# Side-chain swaps in a minibinder against a helix-turn-helix regulator

The target is a helix-turn-helix transcriptional regulator from Wohlfahrtiimonas chitiniclastica.

Target sequence: MEKKNIEVGDDYVLWTRDQVKDLLGFKSNGALYNAINQNGFPKPLRIGGQASRWRKSDVLNYIDSCSQELTTDISKIEE

Starting minibinder: SSKEQQLRKVIRDYEQDRKDYRENVASLEEELKSGGKKSEAAIEIAMRIQPRIFLRGLRRKLRIIRKILN

Predicted structure:
Amino acid sequence: MEKKNIEVGDDYVLWTRDQVKDLLGFKSNGALYNAINQNGFPKPLRIGGQASRWRKSDVLNYIDSCSQELTTDISKIEE
Amino acid sequence: SSKEQQLRKVIRDYEQDRKDYRENVASLEEELKSGGKKSEAAIEIAMRIQPRIFLRGLRRKLRIIRKILN
């Protein structure tokens, strides 16, 4: 219900692997795929068997979810 | 034992996450100094994101450890 700060059409914008690495600061493909396997980063869409693409909305939602988890943990500490 | 195998996997996964995180930050710091392909603003955004990714992975591993030990 509350999808904040995601623009119309973000579901249709696809990012390449290199664009995702650059935005998030992954040094290598290995680091990116480790984040998928262990850190909850979204899996890519399967396009053409070899092409890896991510929905912009999925990447932005992931970033937001990481921030919400951190804020929640801080709130529990204050109690 | 099964608990030992599960704990060994969590430790290996943590060590990989920590190594990746440190390398990612080091690469971003190098780009900031050398004027790489990204703008300073983009590098700073990535430097804010990377710790959040690492902390999420750590939180997931702590949950796994609690389940193994219970």

All structures and outcomes here are computed predictions, not laboratory measurements.

(1) I49T and R52L change the binder's second helix, where Ile49 rests against target Leu24 and Ile63, and Arg52 hydrogen-bonds to target Ser67. The predicted verdict is an improved binder, which becomes the running best. Thr49 keeps target Ile63, Leu52 lies against target Ser67, and binder Ile53 and Arg56 gain contacts with target Ile63 and the Ser65 backbone, respectively. Smaller side chains may let the helix settle closer, though neither swap can be credited alone.

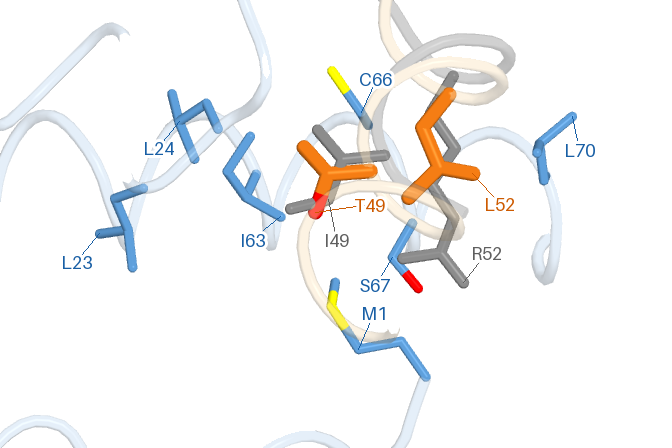
R52L and I49T, with old side chains gray and new ones orange, near target Leu24, Ile63 and Ser67 in blue. Only one of the repeated predictions is pictured each time, with dashes for its possible hydrogen bonds; some don't hold up in repeat predictions, and the text doesn't count them.

(2) R60H replaces an arginine that hydrogen-bonds to the target's Gln38 backbone and touches Asn39, while R66I alters a position without steady contact. With the running best as the baseline, the pair lowers predicted affinity. His60 only grazes target Gln38, and the contacts just gained by binder Ile53 and Arg56 disappear. Histidine is probably too short to reach the backbone.

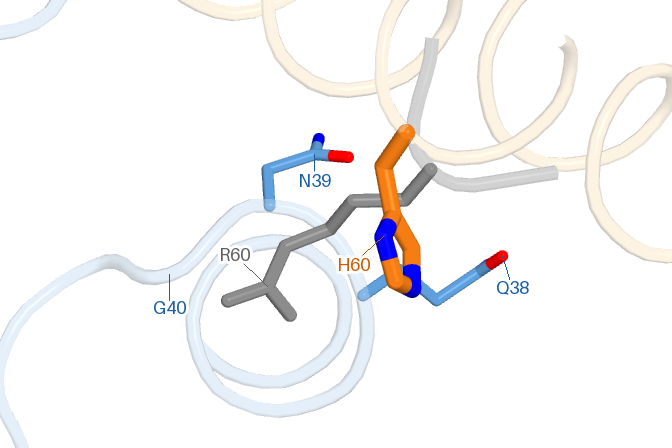
R60H beside target Gln38, Asn39 and Gly40.

(3) D20P removes a first-helix aspartate that touches target Ala31 and hydrogen-bonds to Asn34, and L55F enlarges the leucine lying against target Leu70. Where these swaps are made, predicted affinity falls sharply. No reliable binding arrangement emerges. Proline tends to break helices, making it a plausible cause, but the bulkier phenylalanine may contribute.

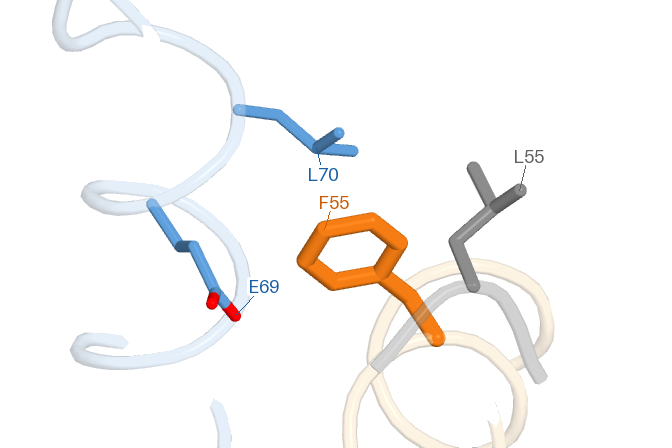
L55F, overlaid on the earlier pose, near target Glu69 and Leu70.

(4) Q5R, D17S and R18L all sit in the binder's first helix; of the old residues, only Asp17 has a steady contact, a hydrogen bond to target Asn34. Against the running best, this variant is predicted to win on binding, and all three swaps carry forward. Ser17 merely brushes target Asn39, Arg5 and Leu18 find no steady partner, and binder Arg56 loses its contact with target Asn39. The contacts do not explain the gain.

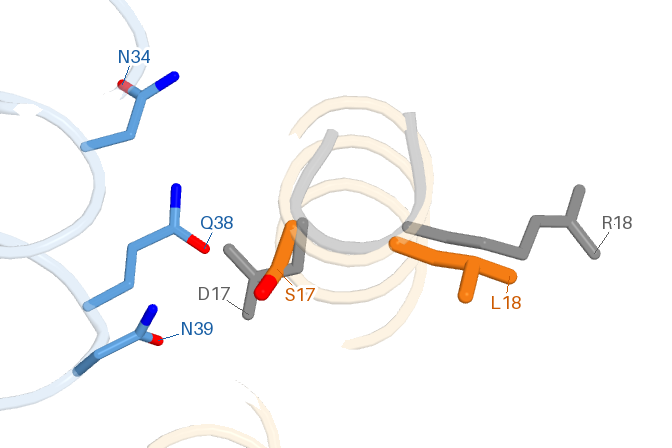
D17S and R18L with target Asn34, Gln38 and Asn39.

(5) D13N neutralizes an aspartate resting on target Gln38, while I11M and I45M replace residues with no lasting contact. This form is predicted to perform on a par with the running best, which is retained. Asn13 still meets target Gln38, and Met45 grazes target Leu23. Binder Ser17 gains a hydrogen bond to target Asn34, and binder Arg63 a salt bridge to target Glu69, without evident net benefit.

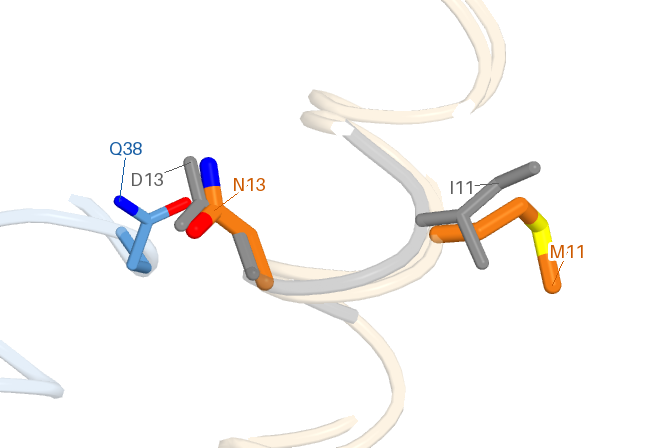
D13N and I11M with target Gln38.

(6) A46L enlarges an alanine nestled against target Leu24, alongside K9R and I45M at positions lacking steady contacts. The computed verdict is a severely impaired binder. The complex cannot be modelled with confidence. Since I45M was tolerated in the previous variant, crowding by Leu46 is the likeliest explanation.

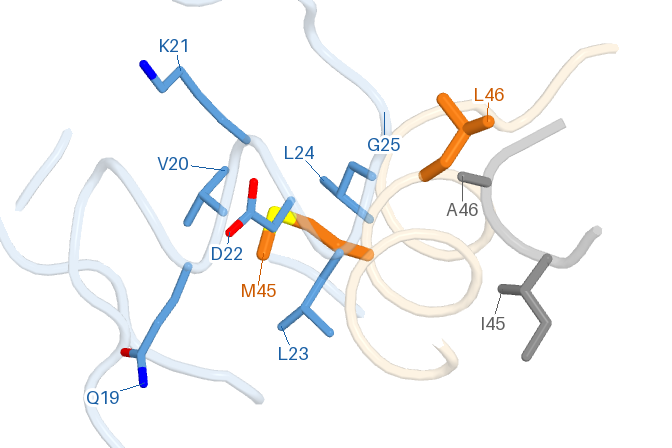
A46L and I45M, overlaid on the earlier pose, near target Asp22, Leu23 and Leu24.

(7) D20E lengthens the aspartate contacting target Ala31 and Asn34. R59T removes an arginine that forms salt bridges with target Glu69 and Asp73, close to the like-charged Lys76. Relative to the running best, the pair reduces expected affinity. Glu20 touches the same residues but loses the hydrogen bond to target Asn34, which binder Ser17 picks up, and Thr59 has no steady partner. The lost salt bridges probably outweigh any relief from repulsion.

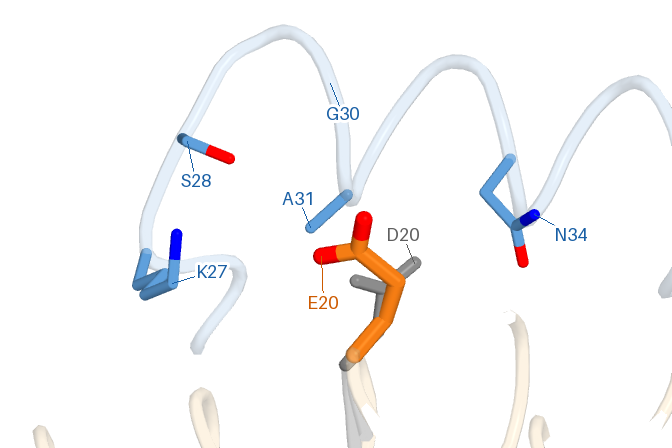
D20E near target Lys27, Ala31 and Asn34.

(8) I53L reshapes the isoleucine seated among target Phe26, Asn39, Tyr62 and Ile63, and G57L adds a side chain where glycine skims target Gln38 and Asn39. With both swaps, modelled affinity drops steeply. Both leucines form backbone hydrogen bonds with target Asn39, but Leu53 loses target Ile63, and binder Arg56 loses its bond to the target's Ser65 backbone. Altered branching or added bulk may lever the helix out of its close fit.

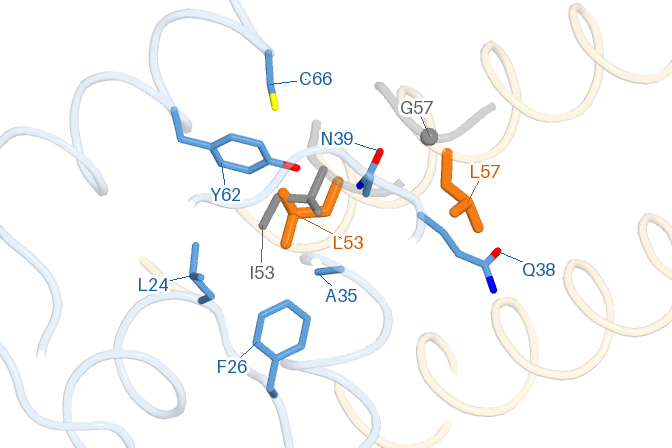
I53L and G57L among target Phe26, Gln38, Asn39 and Tyr62.

(9) E23R, K38P and R60M come together. Binder Glu23 brushes target Lys27, while Lys38, in the loop, and Arg60 hydrogen-bond to the target backbone at Asp22 and Gln38, respectively. Against the running best, this variant is predicted to lose heavily on binding. No dependable pose is found. Neither proline nor methionine can donate a side-chain hydrogen bond, and Arg23 may repel target Lys27, so any of the swaps could be responsible.

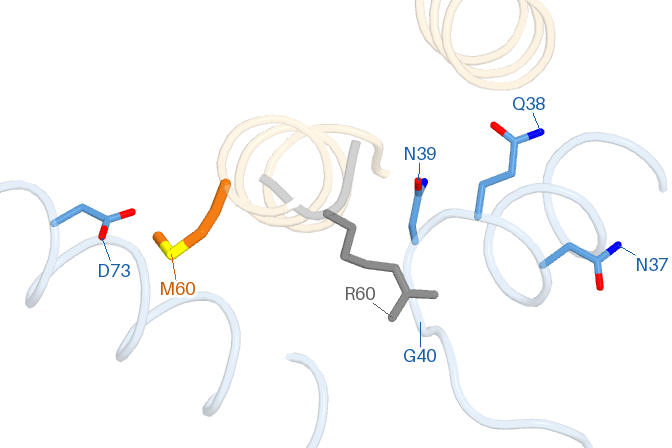
R60M, overlaid on the earlier pose, near target Gln38, Asn39 and Gly40.

(10) L28F, K38Y and L52F introduce aromatic rings. Binder Leu28 lies against target Gly25, Lys38 holds target Asp22, and Leu52 now only lightly touches target Ile63, Cys66, Ser67 and Leu70. This form is predicted to perform far worse than the running best. Its placement on the target is uncertain, perhaps because at least one ring is too bulky for its site.

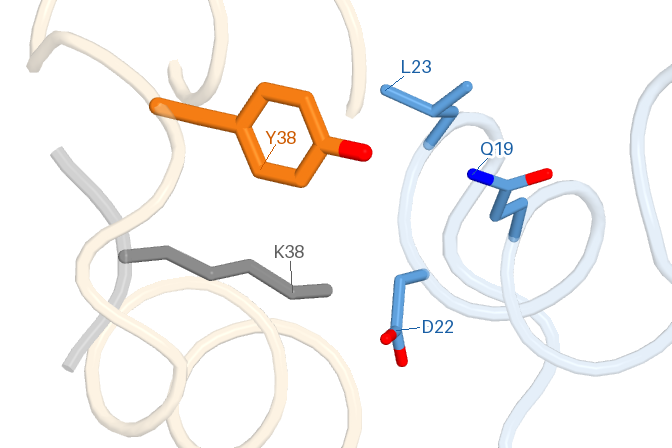
K38Y, overlaid on the earlier pose, near target Gln19, Asp22 and Leu23.

(11) S17Q lengthens the serine grazing target Asn39, and T49L replaces the threonine that now sits against both target Leu24 and Ile63. The predicted verdict is a much weaker binder. Gln17 makes no steady contact. Leu49 keeps both partners, but the binder shifts, and its Ala46, Gln50 and Ile53 lose target Leu24, Gly25 and Ile63, respectively. Leucine may act as a wedge, consistent with the earlier gain when this position shrank.

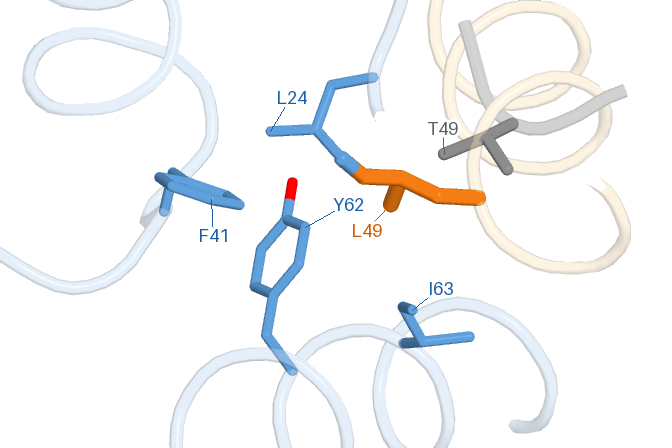
T49L near target Leu24, Phe41, Tyr62 and Ile63.

(12) E23D and K38R conserve the charges facing target Lys27 and Asp22, respectively, while I64K adds a charge where there is no steady contact. With the running best as the baseline, predicted affinity stays about level, and the swaps are not kept. Arg38 preserves the bond to the target's Asp22 backbone, Asp23 still skims target Lys27, and Lys64 grazes target Gln38. Either long, positive side chain seems to serve at binder position 38.

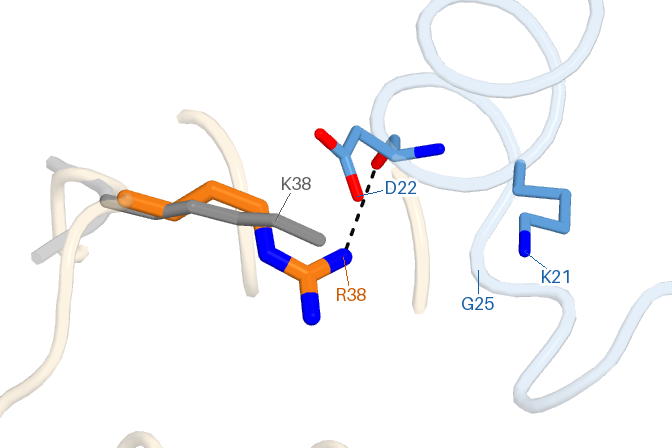
K38R beside target Lys21, Asp22 and Gly25.

(13) L52I changes the leucine lying loosely near target Cys66, R60V removes the arginine bonded to the target's Gln38 backbone, and R63Y replaces one that brushes target Glu69. Where these swaps are made, computed affinity plunges. Ile52 rests on target Cys66, but Val60 hardly reaches target Gln38, Tyr63 has no steady partner, and binder Arg56 loses the target's Ser65 backbone. As with histidine, a short residue at position 60 probably contributes.

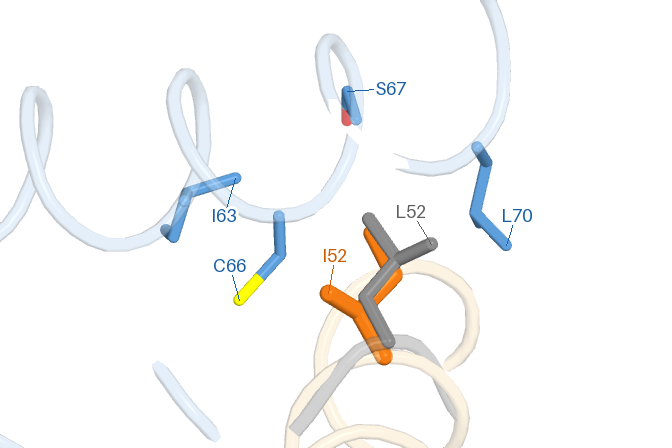
L52I near target Ile63, Cys66, Ser67 and Leu70.

(14) K38P, L55M and R63Y replace the lysine bonded to target Asp22, the leucine on target Leu70 and the arginine near target Glu69. Against the running best, the trio is expected to lose by a wide margin. No trustworthy complex results. Proline may distort the loop besides removing its hydrogen bond, though K38P and R63Y each appeared in an earlier large loss, and neither is isolated.

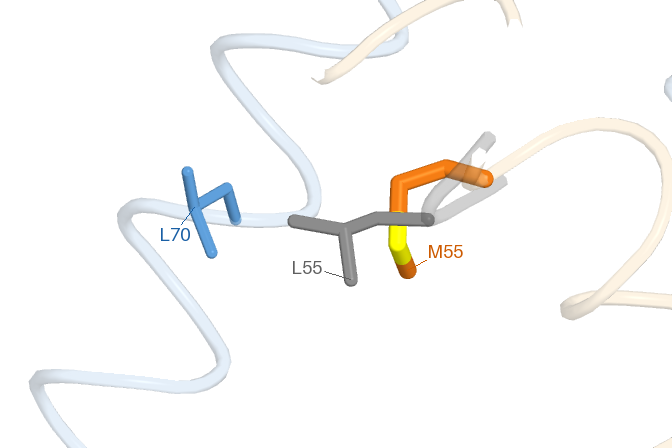
L55M, overlaid on the earlier pose, beside target Leu70.

(15) Q50S shortens a glutamine that hydrogen-bonds to the target's Leu24 backbone and lies along Gly25 and Phe26. G57Y replaces the glycine beside target Gln38 and Asn39. This form is predicted to fare far worse than the running best. Its binding geometry is unresolved. Serine probably cannot span the gap, and tyrosine, like leucine before it, may crowd position 57.

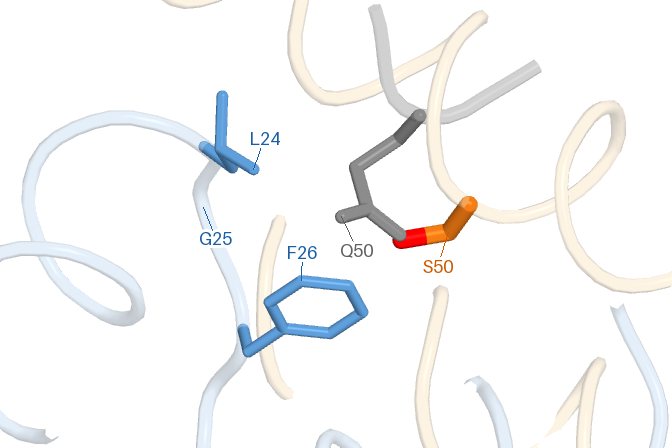
Q50S, overlaid on the earlier pose, near target Leu24, Gly25 and Phe26.

(16) D13A trims the aspartate on target Gln38, E23K reverses the charge near target Lys27, and L52E replaces the leucine skimming target Ile63, Cys66, Ser67 and Leu70. The computed verdict is a greatly impaired binder. It has no convincing position on the target. Glutamate may suit that largely nonpolar patch poorly, and Lys23 may repel target Lys27.

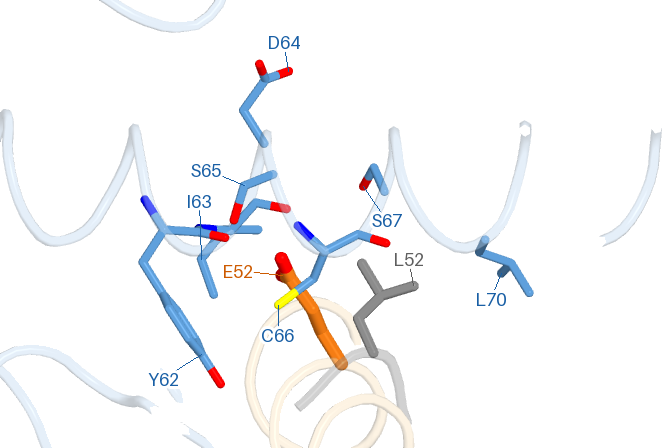
L52E, overlaid on the earlier pose, near target Ile63, Cys66, Ser67 and Leu70.

The best design overall is variant 4, which carries Q5R, D17S, R18L, I49T and R52L. It has a confidently modelled interface and is predicted to bind far better than the start.

Final minibinder: SSKERQLRKVIRDYEQSLKDYRENVASLEEELKSGGKKSEAAIEIAMRTQPLIFLRGLRRKLRIIRKILN

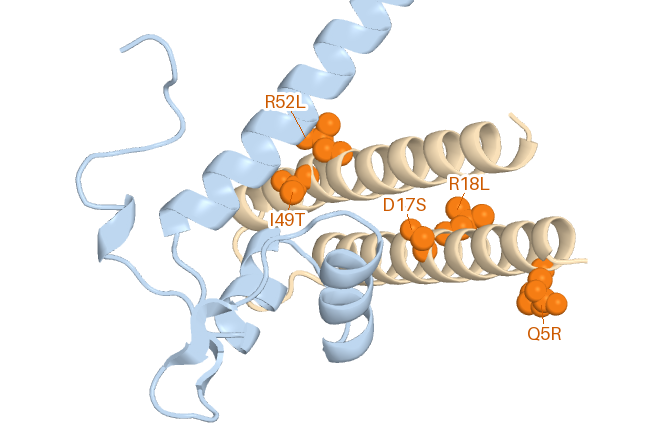
The final complex, with the target pale blue, the binder pale orange and side chains that differ from the start as orange spheres.

Against this target, the predictions favor a closely fitting second helix. Binder Ile53 sits among target Phe26, Tyr62 and Ile63, and Leu55 covers target Leu70. Around them, the preferred binder residues are small at Ala46, Thr49 and Gly57, with an uncharged leucine at position 52.

The predictions also favor long hydrogen-bond donors that reach the target backbone: binder Lys38 or Arg38 to Asp22, Gln50 to Leu24, Arg56 to Ser65 and Arg60 to Gln38. Binder Arg56 and Arg59 complement the acidic patch of target Glu69 and Asp73, while first-helix Asp20 and Asn24 bond to target Asn34 and the Lys27 backbone.

Because swaps came in groups, individual blame remains an inference. Even so, the predictions argue against proline at contact positions, extra bulk at tight ones, shortened donors, positive charge at binder position 23 and negative charge at position 52.